# Designing a minibinder for holo-[acyl-carrier-protein] synthase

The target is holo-[acyl-carrier-protein] synthase from Bermanella.

Target sequence: MTFNLNELASEGANDLVETLPNKLKNSIHGIGTDIASVERMKLAIDRSGKAFLDRVFSKVEQQYANDSEIPFQRFAACWAMKEAAVKALGTGFRYNISFQDLELIKNEHGQPSINARGKFRELMDEKELTQCFVSISHDASYAIATVLIL

Starting binder: MDFKELIKEYAENLYDRGDAFDLQDVIVSALESGVSKEEIREILEKEREKNPAYIDFLLDFLDNYQ

Folding the sequences together gives this model.
Amino acid sequence: MTFNLNELASEGANDLVETLPNKLKNSIHGIGTDIASVERMKLAIDRSGKAFLDRVFSKVEQQYANDSEIPFQRFAACWAMKEAAVKALGTGFRYNISFQDLELIKNEHGQPSINARGKFRELMDEKELTQCFVSISHDASYAIATVLIL
Amino acid sequence: MDFKELIKEYAENLYDRGDAFDLQDVIVSALESGVSKEEIREILEKEREKNPAYIDFLLDFLDNYQ
Repeated sequence: MTFNLNELASEGANDLVETLPNKLKNSIHGIGTDIASVERMKLAIDRSGKAFLDRVFSKVEQQYANDSEIPFQRFAACWAMKEAAVKALGTGFRYNISFQDLELIKNEHGQPSINARGKFRELMDEKELTQCFVSISHDASYAIATVLIL
Repeated sequence: MDFKELIKEYAENLYDRGDAFDLQDVIVSALESGVSKEEIREILEKEREKNPAYIDFLLDFLDNYQ
């Protein structure tokens, strides 16, 4: 018992594309995910202090983390977002992209959002990419972030 | 175990692996076994142009490790 998915998809796909709005026709450029250890983040901060914090995290991110009784969870979340974002763009931290190019902020509804700036923003603009979406979850041990770019 | 060679191996492969915290762990082990900060810094500095974001944070970690 078999059926031809290629034949069905070819006919249906053409009709569907002609009726879709332009927004629905946009494609995802990339997706990235990262898992950051809270314990390893704590070690980095405890040993490196302010120099590490100022190199990796903006003042906004540091305030956000320090508003928690467990700031290392929030620092780990910020780190996971930055790693996920450069994976989604497909660059890693090459091309003079820095950790500061990606800032975790809250939007007007209190949801996590990405402020993309610096070289990361420049590369997005060159590729005609306009949006970064992020989802974050964490527990006592790990933070995970997923970033979509389109 | 030759911690200096292990640090070199991890640092050379940061671009492909993205394992900066694994390298941080190896650096701690090397320091605890008697490798000097200067020896570790020399190894990290050789890889800085390839991976400046990761290496710069690891150099900050190294410089402030007590």

All structures here are computed, and each outcome comes from comparing predicted interfaces, with nothing measured experimentally.

## F21V

Binder F21, in helix 2, rests against target R40, M41 and W79. What happens when it becomes valine?

Predicted binding is reduced, so the starting binder remains the incumbent, the best design so far. The variant cannot be placed reliably on the target. Valine probably lacks the reach to fill the space the ring occupies.

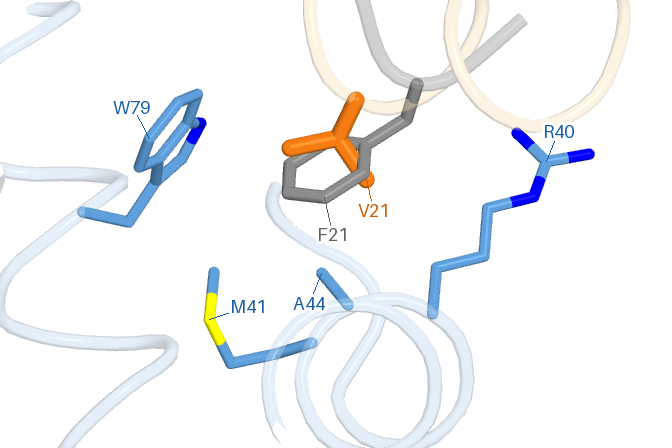
F21V beside target R40, M41, A44 and W79, with the old side chain gray, the new one orange and target residues blue. In every panel, a dashed line is a polar contact in that particular model; a bond that most other predictions lack is treated as absent in the text.

## D25R and D60S

Binder D25 in helix 2 and D60 in helix 4 form salt bridges with target R40 and R55, respectively. How do arginine at 25 and serine at 60 fare?

The variant comes out behind in the prediction, with an uncertain pose. Repulsion between the new arginine and target R40 may contribute, but neither mutation is tested alone.

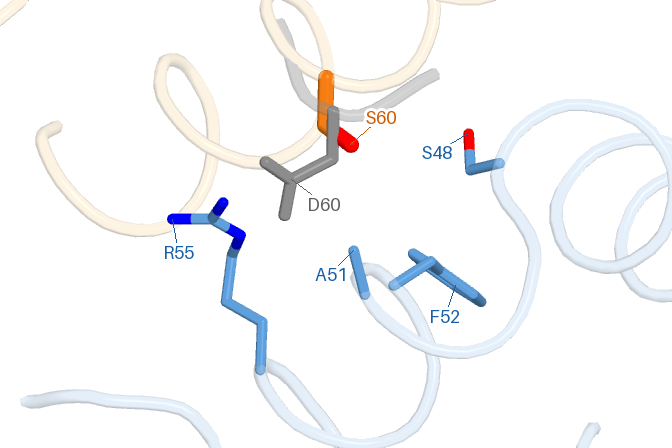
D60S near target S48, A51, F52 and R55.

## D22K and D25E

In helix 2, binder D22 and D25 both pair with target R40. What if the first becomes lysine and the second glutamate?

Predicted binding is essentially unchanged, and the incumbent stays. K22 puts a positive charge near target R40, while E25 only grazes target L43 and R47. Binder Q24 and D60 also lose packing contacts. The two R40 salt bridges appear dispensable in this design.

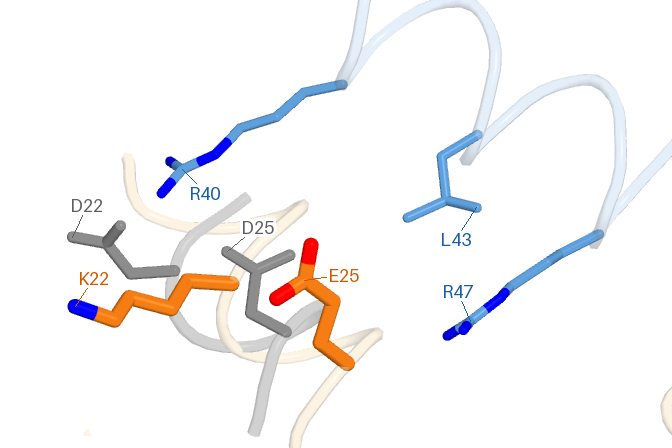
D22K and D25E with target R40, L43 and R47.

## D56N and D60T

Binder D56 and D60, in helix 4, both lie against target R55 and pair with its charge. What do neutral asparagine and threonine do here?

Predicted affinity holds about level, and neither mutation is kept. N56 still touches target R55, and T60 meets target A51. Both salt bridges vanish, suggesting that small polar side chains can serve here without a charge.

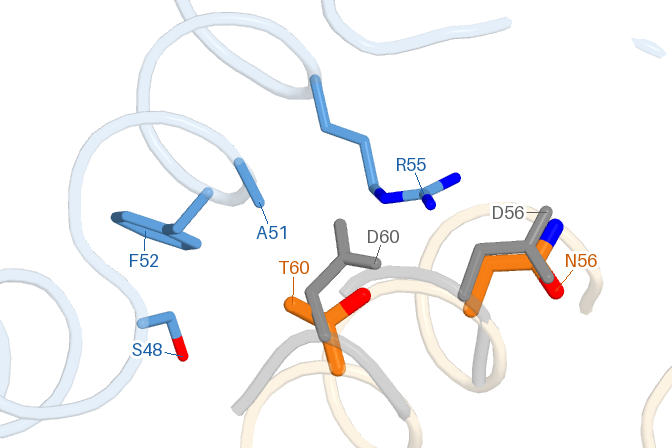
D56N and D60T with target S48, A51, F52 and R55.

## D22L and Q24R

Along helix 2, binder D22 pairs with target R40, and Q24 touches target A44. What follows from leucine at 22 and arginine at 24?

Predicted affinity falls sharply, and no dependable pose emerges. One possibility is that the added arginine and the lost acid together leave this helix poorly matched to target R40 and R47.

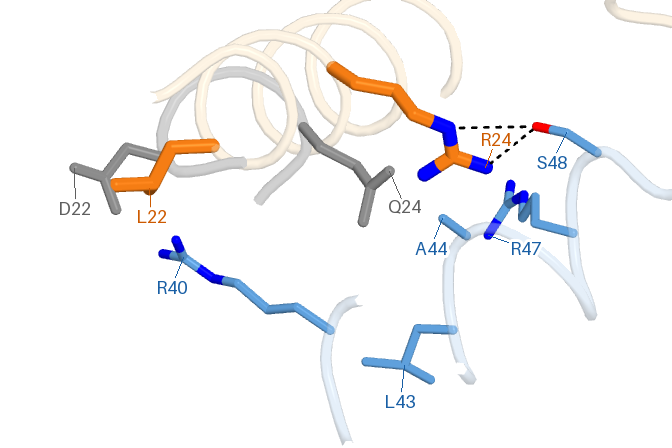
D22L and Q24R near target R40, A44 and R47.

## V26L and L59I

Neither binder V26 in helix 2 nor L59 in helix 4 touches the target consistently. Does changing them to leucine and isoleucine matter?

The prediction is about even, so the incumbent stands. The new residues make no lasting target contact either, as might be expected of conservative hydrophobic swaps outside the interface.

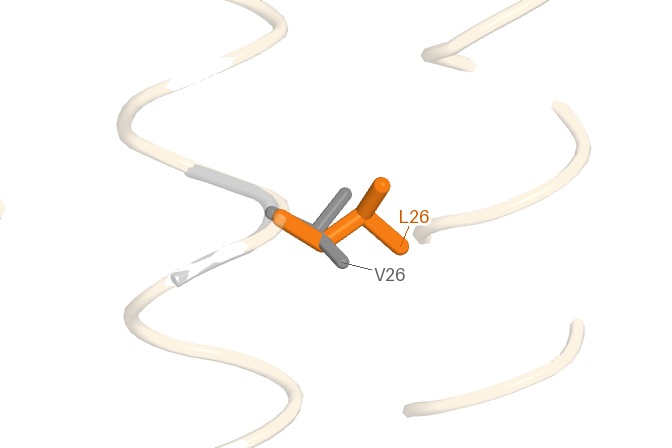
V26L, with no target residue close enough to draw.

## Y15F and F57Y

Binder Y15, in a loop, leans on target R94, while F57 in helix 4 contacts target F52 and W79. What if the first ring loses a hydroxyl and the second gains one?

Predicted binding stays much the same, and the pair is not adopted. The binder shifts: F15 brushes target K87, and Y57 retains only target F52. Binder D16 and R17 gain salt bridges with target K87 and D34, respectively, although D16 also nears the like-charged D34 and binder Q24 leaves target A44. These gains and losses may cancel.

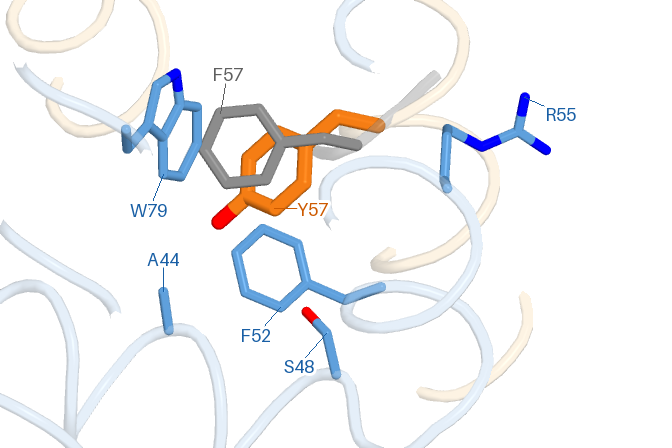
F57Y among target A44, S48, F52, R55 and W79.

## Q24D and Y54R

Binder Q24 touches target A44. Binder Y54, in helix 4, hydrogen-bonds to target E83 and sits against F93 and F99. How do aspartate at 24 and arginine at 54 compare?

The pair is predicted to impair binding, and the binder's placement becomes unclear. Arginine could in principle pair with E83, but it may replace a ring poorly among aromatic neighbours. Q24D could also contribute.

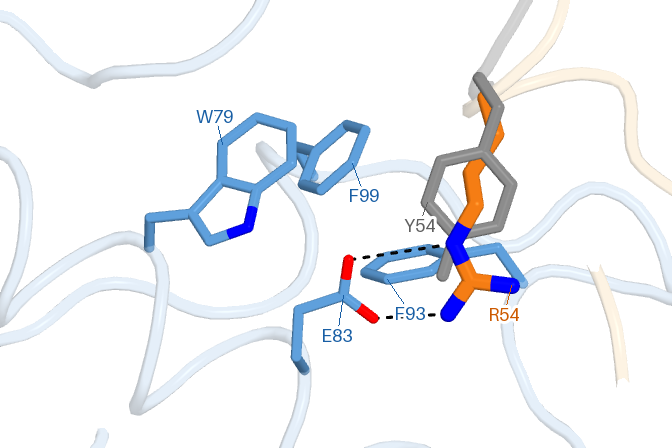
Y54R with target W79, E83, F93 and F99.

## G18D and Q24F

In helix 2, binder G18 has no regular target partner, and Q24 touches target A44. What comes of aspartate at 18 and phenylalanine at 24?

Predicted binding is improved, and this variant becomes the incumbent. D18 forms a salt bridge with target R40, and F24 lies along target R47. The pose shifts, bringing binder R17 to target D34, I35 and A36, while binder Y15 and Y65 lose their contacts with target R94 and R47. Charge pairing, added hydrophobic surface and the new pose may all help, so neither mutation earns sole credit.

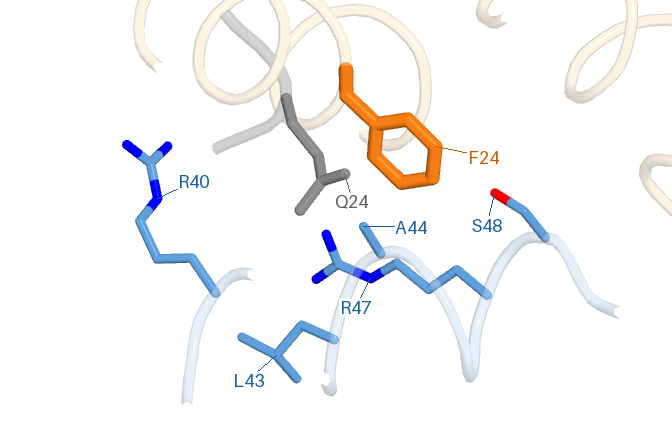
Q24F near target R40, L43, A44, R47 and S48.

## D22R and Y54W

Binder D22 pairs with target R40, while Y54 hydrogen-bonds to target E83 and touches F99. What is the effect of arginine at 22 with tryptophan at 54?

Predicted affinity decreases greatly. R22 finds no stable partner, and binder D25 also loses its bridge to R40. W54 reaches target W79, F93 and F99 but lacks the E83 hydrogen bond. The lost polar interactions plausibly outweigh the added aromatic contact.

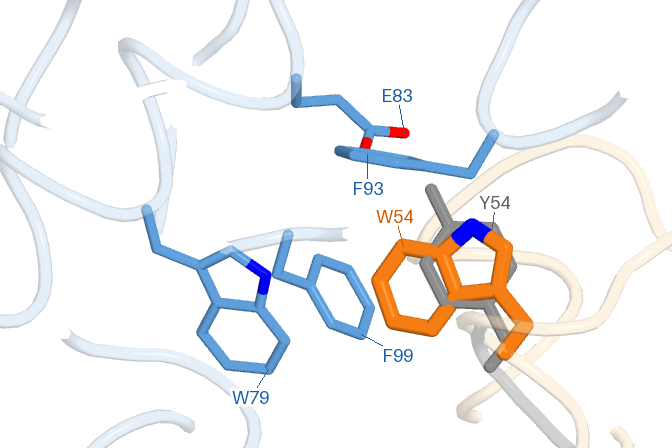
Y54W with target W79, E83, F93 and F99.

## R17M and A53F

Binder R17, in helix 2, bridges to target D34, hydrogen-bonds to the I35 backbone and touches A36, W79 and E83. Binder A53, in helix 4, sits against target F93 and F99. How do methionine at 17 and phenylalanine at 53 perform?

They come out far behind in the prediction. M17 contacts target W79, E83 and F99 without arginine's polar bonds, and F53 gains no new partners. Binder D18 and D25 each lose a salt bridge, and Y54 its hydrogen bond. Either the missing bonds at 17 or the bulk at 53 could unsettle the interface.

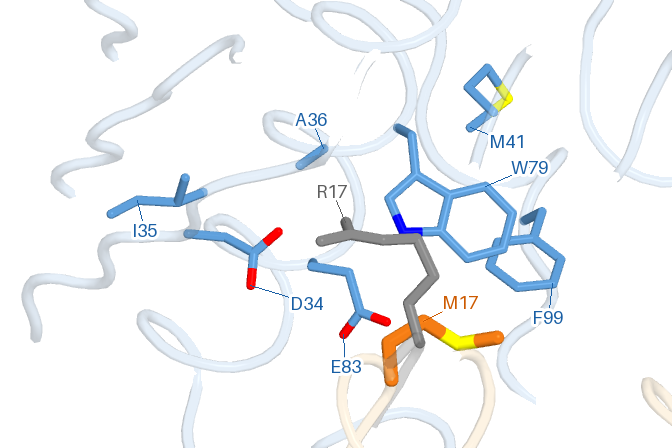
R17M with target D34, I35, A36, W79, E83 and F99.

## N64A

Binder N64, at the end of helix 4, makes only glancing contact with target A51. What does trimming it to alanine do?

Predicted binding is about unchanged, and the incumbent keeps its asparagine. A64 settles against target S48 as binder F61 loses that contact, apparently an even trade.

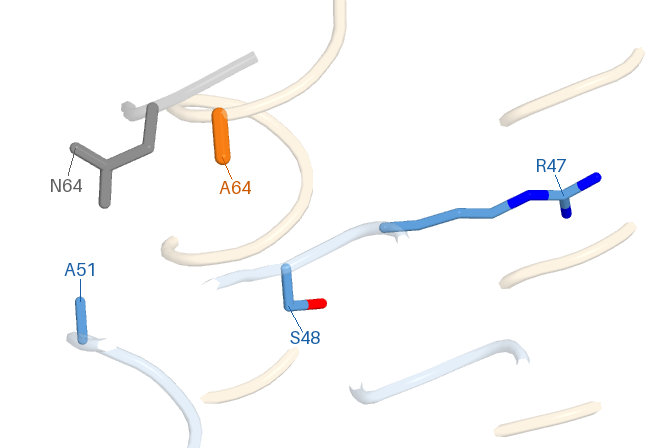
N64A beside target R47, S48 and A51.

## A53Y

The methyl group of binder A53 meets target F93 and F99. What happens with tyrosine in its place?

This single mutation is predicted to impair binding severely, leaving no well-defined pose. The site probably has little room to spare: aromatic neighbours do not guarantee space for another ring. That reading also fits the earlier variant containing A53F.

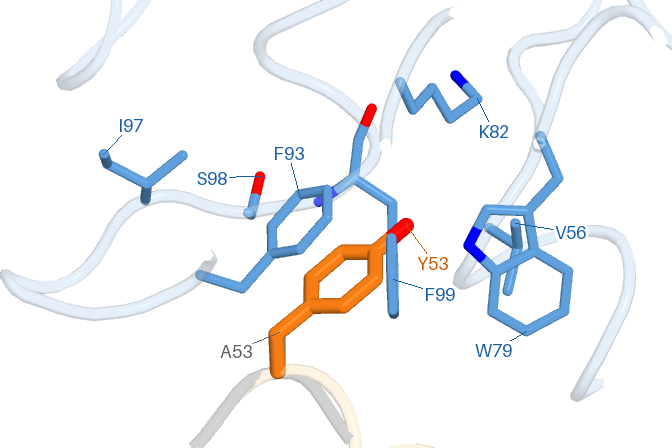
A53Y overlaid on the incumbent's pose, near target V56, W79, F93 and F99.

## R17L and D22E

Binder R17 bonds with target D34 and I35 and touches A36, W79 and E83, while binder D22 pairs with target R40. What if they become leucine and glutamate?

Predicted affinity falls steeply. L17 keeps only target W79, and E22 scarcely contacts R40. As with methionine, a nonpolar residue at 17 cannot hydrogen-bond to the target strand through its side chain. That is a likely cost, although D22E may share the blame.

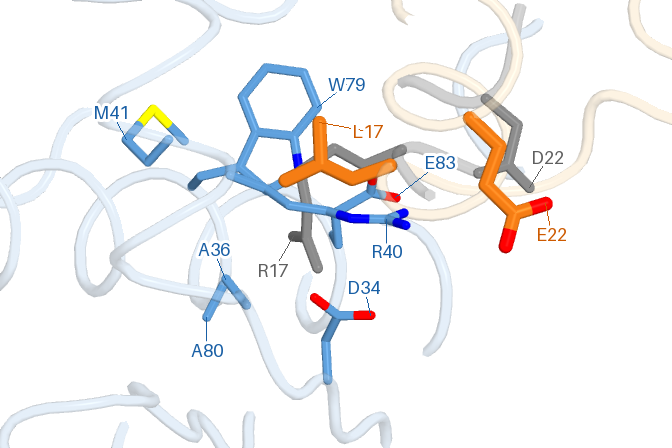
R17L and D22E with target D34, A36, R40, W79 and E83.

## R17Y and N64A

Binder R17 ties helix 2 to the target strand at D34, I35 and A36, and binder N64 skims target A51. How does tyrosine at 17 fare alongside alanine at 64?

Predicted affinity rises, and both mutations pass into the new incumbent. Y17 fits against target A36, S37, M41 and W79. It hydrogen-bonds to the backbones of S37 and M41, and its own backbone bonds to target E83. A64 touches target S48. Binder D16 gains a bridge to target K87 despite nearing target D34, while binder D25 loses one to target R47.

Since N64A alone makes little difference, R17Y probably drives the gain, by combining ring packing with hydrogen bonds.

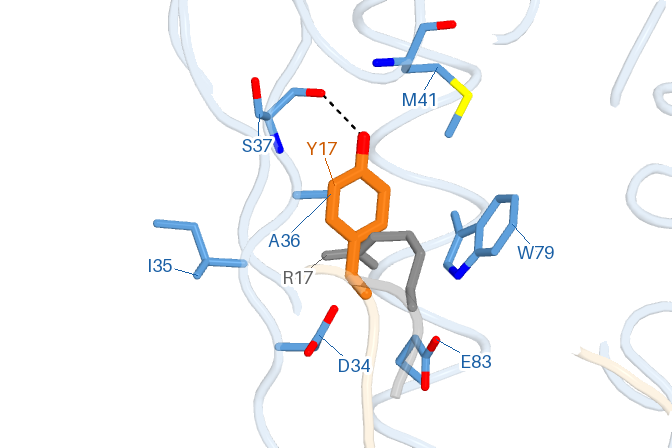
R17Y with target D34, A36, S37, M41, W79 and E83.

## D56T and D60L

Binder D56 and D60 both form salt bridges with target R55, and D60 also touches target A51. What results from threonine at 56 and leucine at 60?

Predicted binding is greatly reduced, and the modelled pose is unreliable. Charge loss alone is a doubtful explanation, because the starting design tolerates D56N with D60T. Leucine may be too bulky or greasy here, threonine at 56 may strain the helix, or the current pose may depend more on R55.

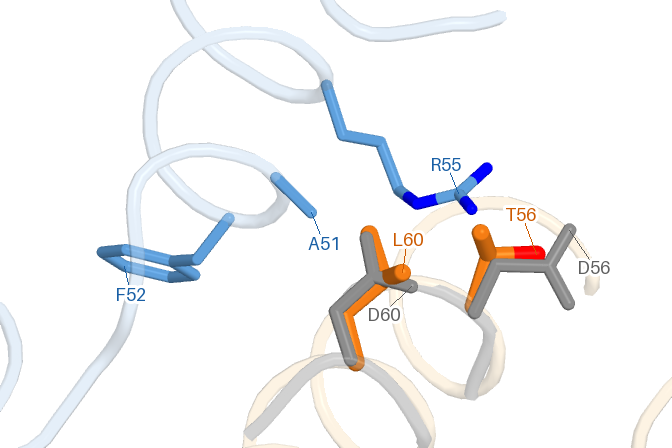
D56T and D60L overlaid on the incumbent's pose, beside target A51, F52 and R55.

## D16A and F24Y

Binder D16, in a loop, pairs with target K87 but lies near the acidic target D34. Binder F24 contacts target A44 and R47. How do alanine at 16 and tyrosine at 24 change things?

The variant comes out well behind in the prediction, by a large margin. A16 only brushes target K87 and G90 to G92, and Y24 keeps just A44. Binder Y17 also loses its hold on target A36 and S37. The K87 bridge may help position Y17, though the new hydroxyl at 24 could matter too.

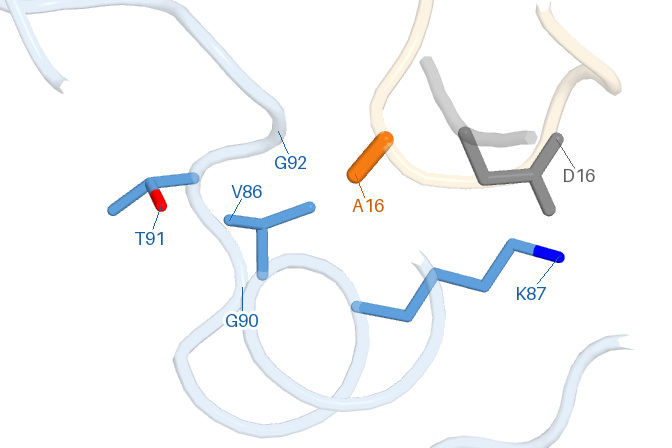
D16A near target K87, G90, T91 and G92, with the old binder overlaid on the new pose.

## F24L

The ring of binder F24 lies against target A44 and R47. What does the smaller leucine do?

Predicted affinity increases greatly, making this variant the incumbent. L24 itself hardly touches A44, but binder V28 now meets target R47, F57 reaches target V56, and F61 reaches target A44. Binder D56 gives up its polar bonds to target R55, and D60 leaves target A51. Removing bulk seems to let both helices seat better, so a residue can matter through the contacts it allows others to make.

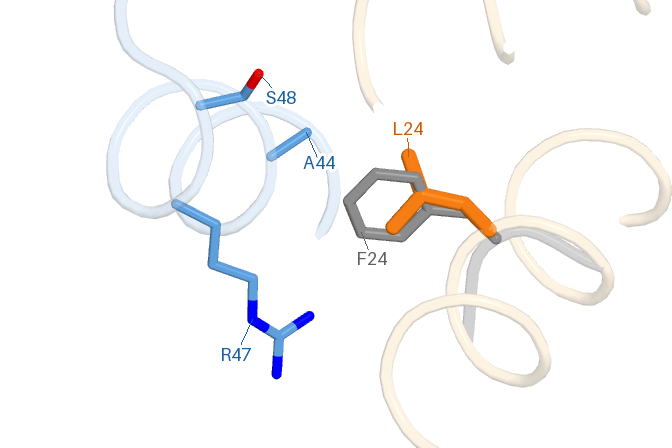
F24L beside target A44, R47 and S48.

## Y17W and F21Y

Binder Y17 hydrogen-bonds to the target backbone at S37 and M41, while F21 nestles among target R40, M41, A44 and W79. What if they grow to tryptophan and tyrosine?

Predicted binding is sharply reduced, and the incumbent stays. W17 touches target A44, W79 and E83 but loses the bonds to S37 and M41. Y21 leaves M41 and W79 and lies against target R40 and L43. Binder D16 and D25 lose their salt bridges. The larger side chains probably cannot share the original space, though their separate effects are unknown.

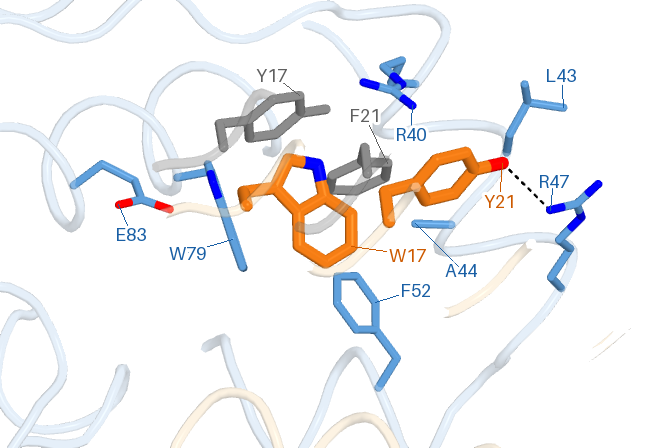
Y17W and F21Y with target R40, L43, A44, W79 and E83.

## The final design and what the target wants

The best design carries R17Y, G18D, Q24L (by way of phenylalanine) and N64A, and its predicted binding is greatly improved over the start.

Final binder: MDFKELIKEYAENLYDYDDAFDLLDVIVSALESGVSKEEIREILEKEREKNPAYIDFLLDFLDAYQ

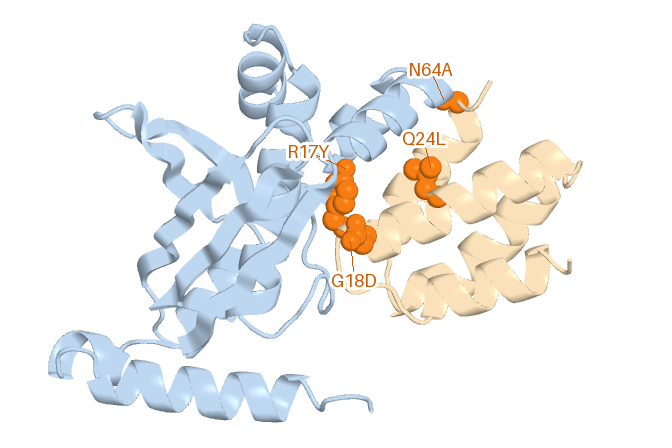
The final complex, with the target pale blue, the binder pale orange and side chains that differ from the start as orange spheres.

The predictions favor an aromatic core of closely fitted rings. Binder Y17 and F21 lie against target M41 and W79, with Y17 also bonding to the target backbone. Binder Y54 joins target E83, F93 and F99, and binder F57 covers target F52, V56 and W79. Beside this core, modest size is preferred: alanine at binder position 53, and leucine over phenylalanine at 24. Position 64 accepts either alanine or asparagine.

Around the core, the favored design sets acids against the target's basic residues, with binder D18, D22 and D25 facing R40, D16 facing K87, and D60 facing R55. Some of these bridges are dispensable in the starting design, where small neutral polar residues also serve at 56 and 60.

The clearest things to avoid in the binder are valine at 21 and a large ring at 53. On the weaker evidence of paired mutations, the predictions also disfavor methionine, leucine or tryptophan at 17, a charge at 24, replacing D16 or Y54, and threonine at 56 with leucine at 60.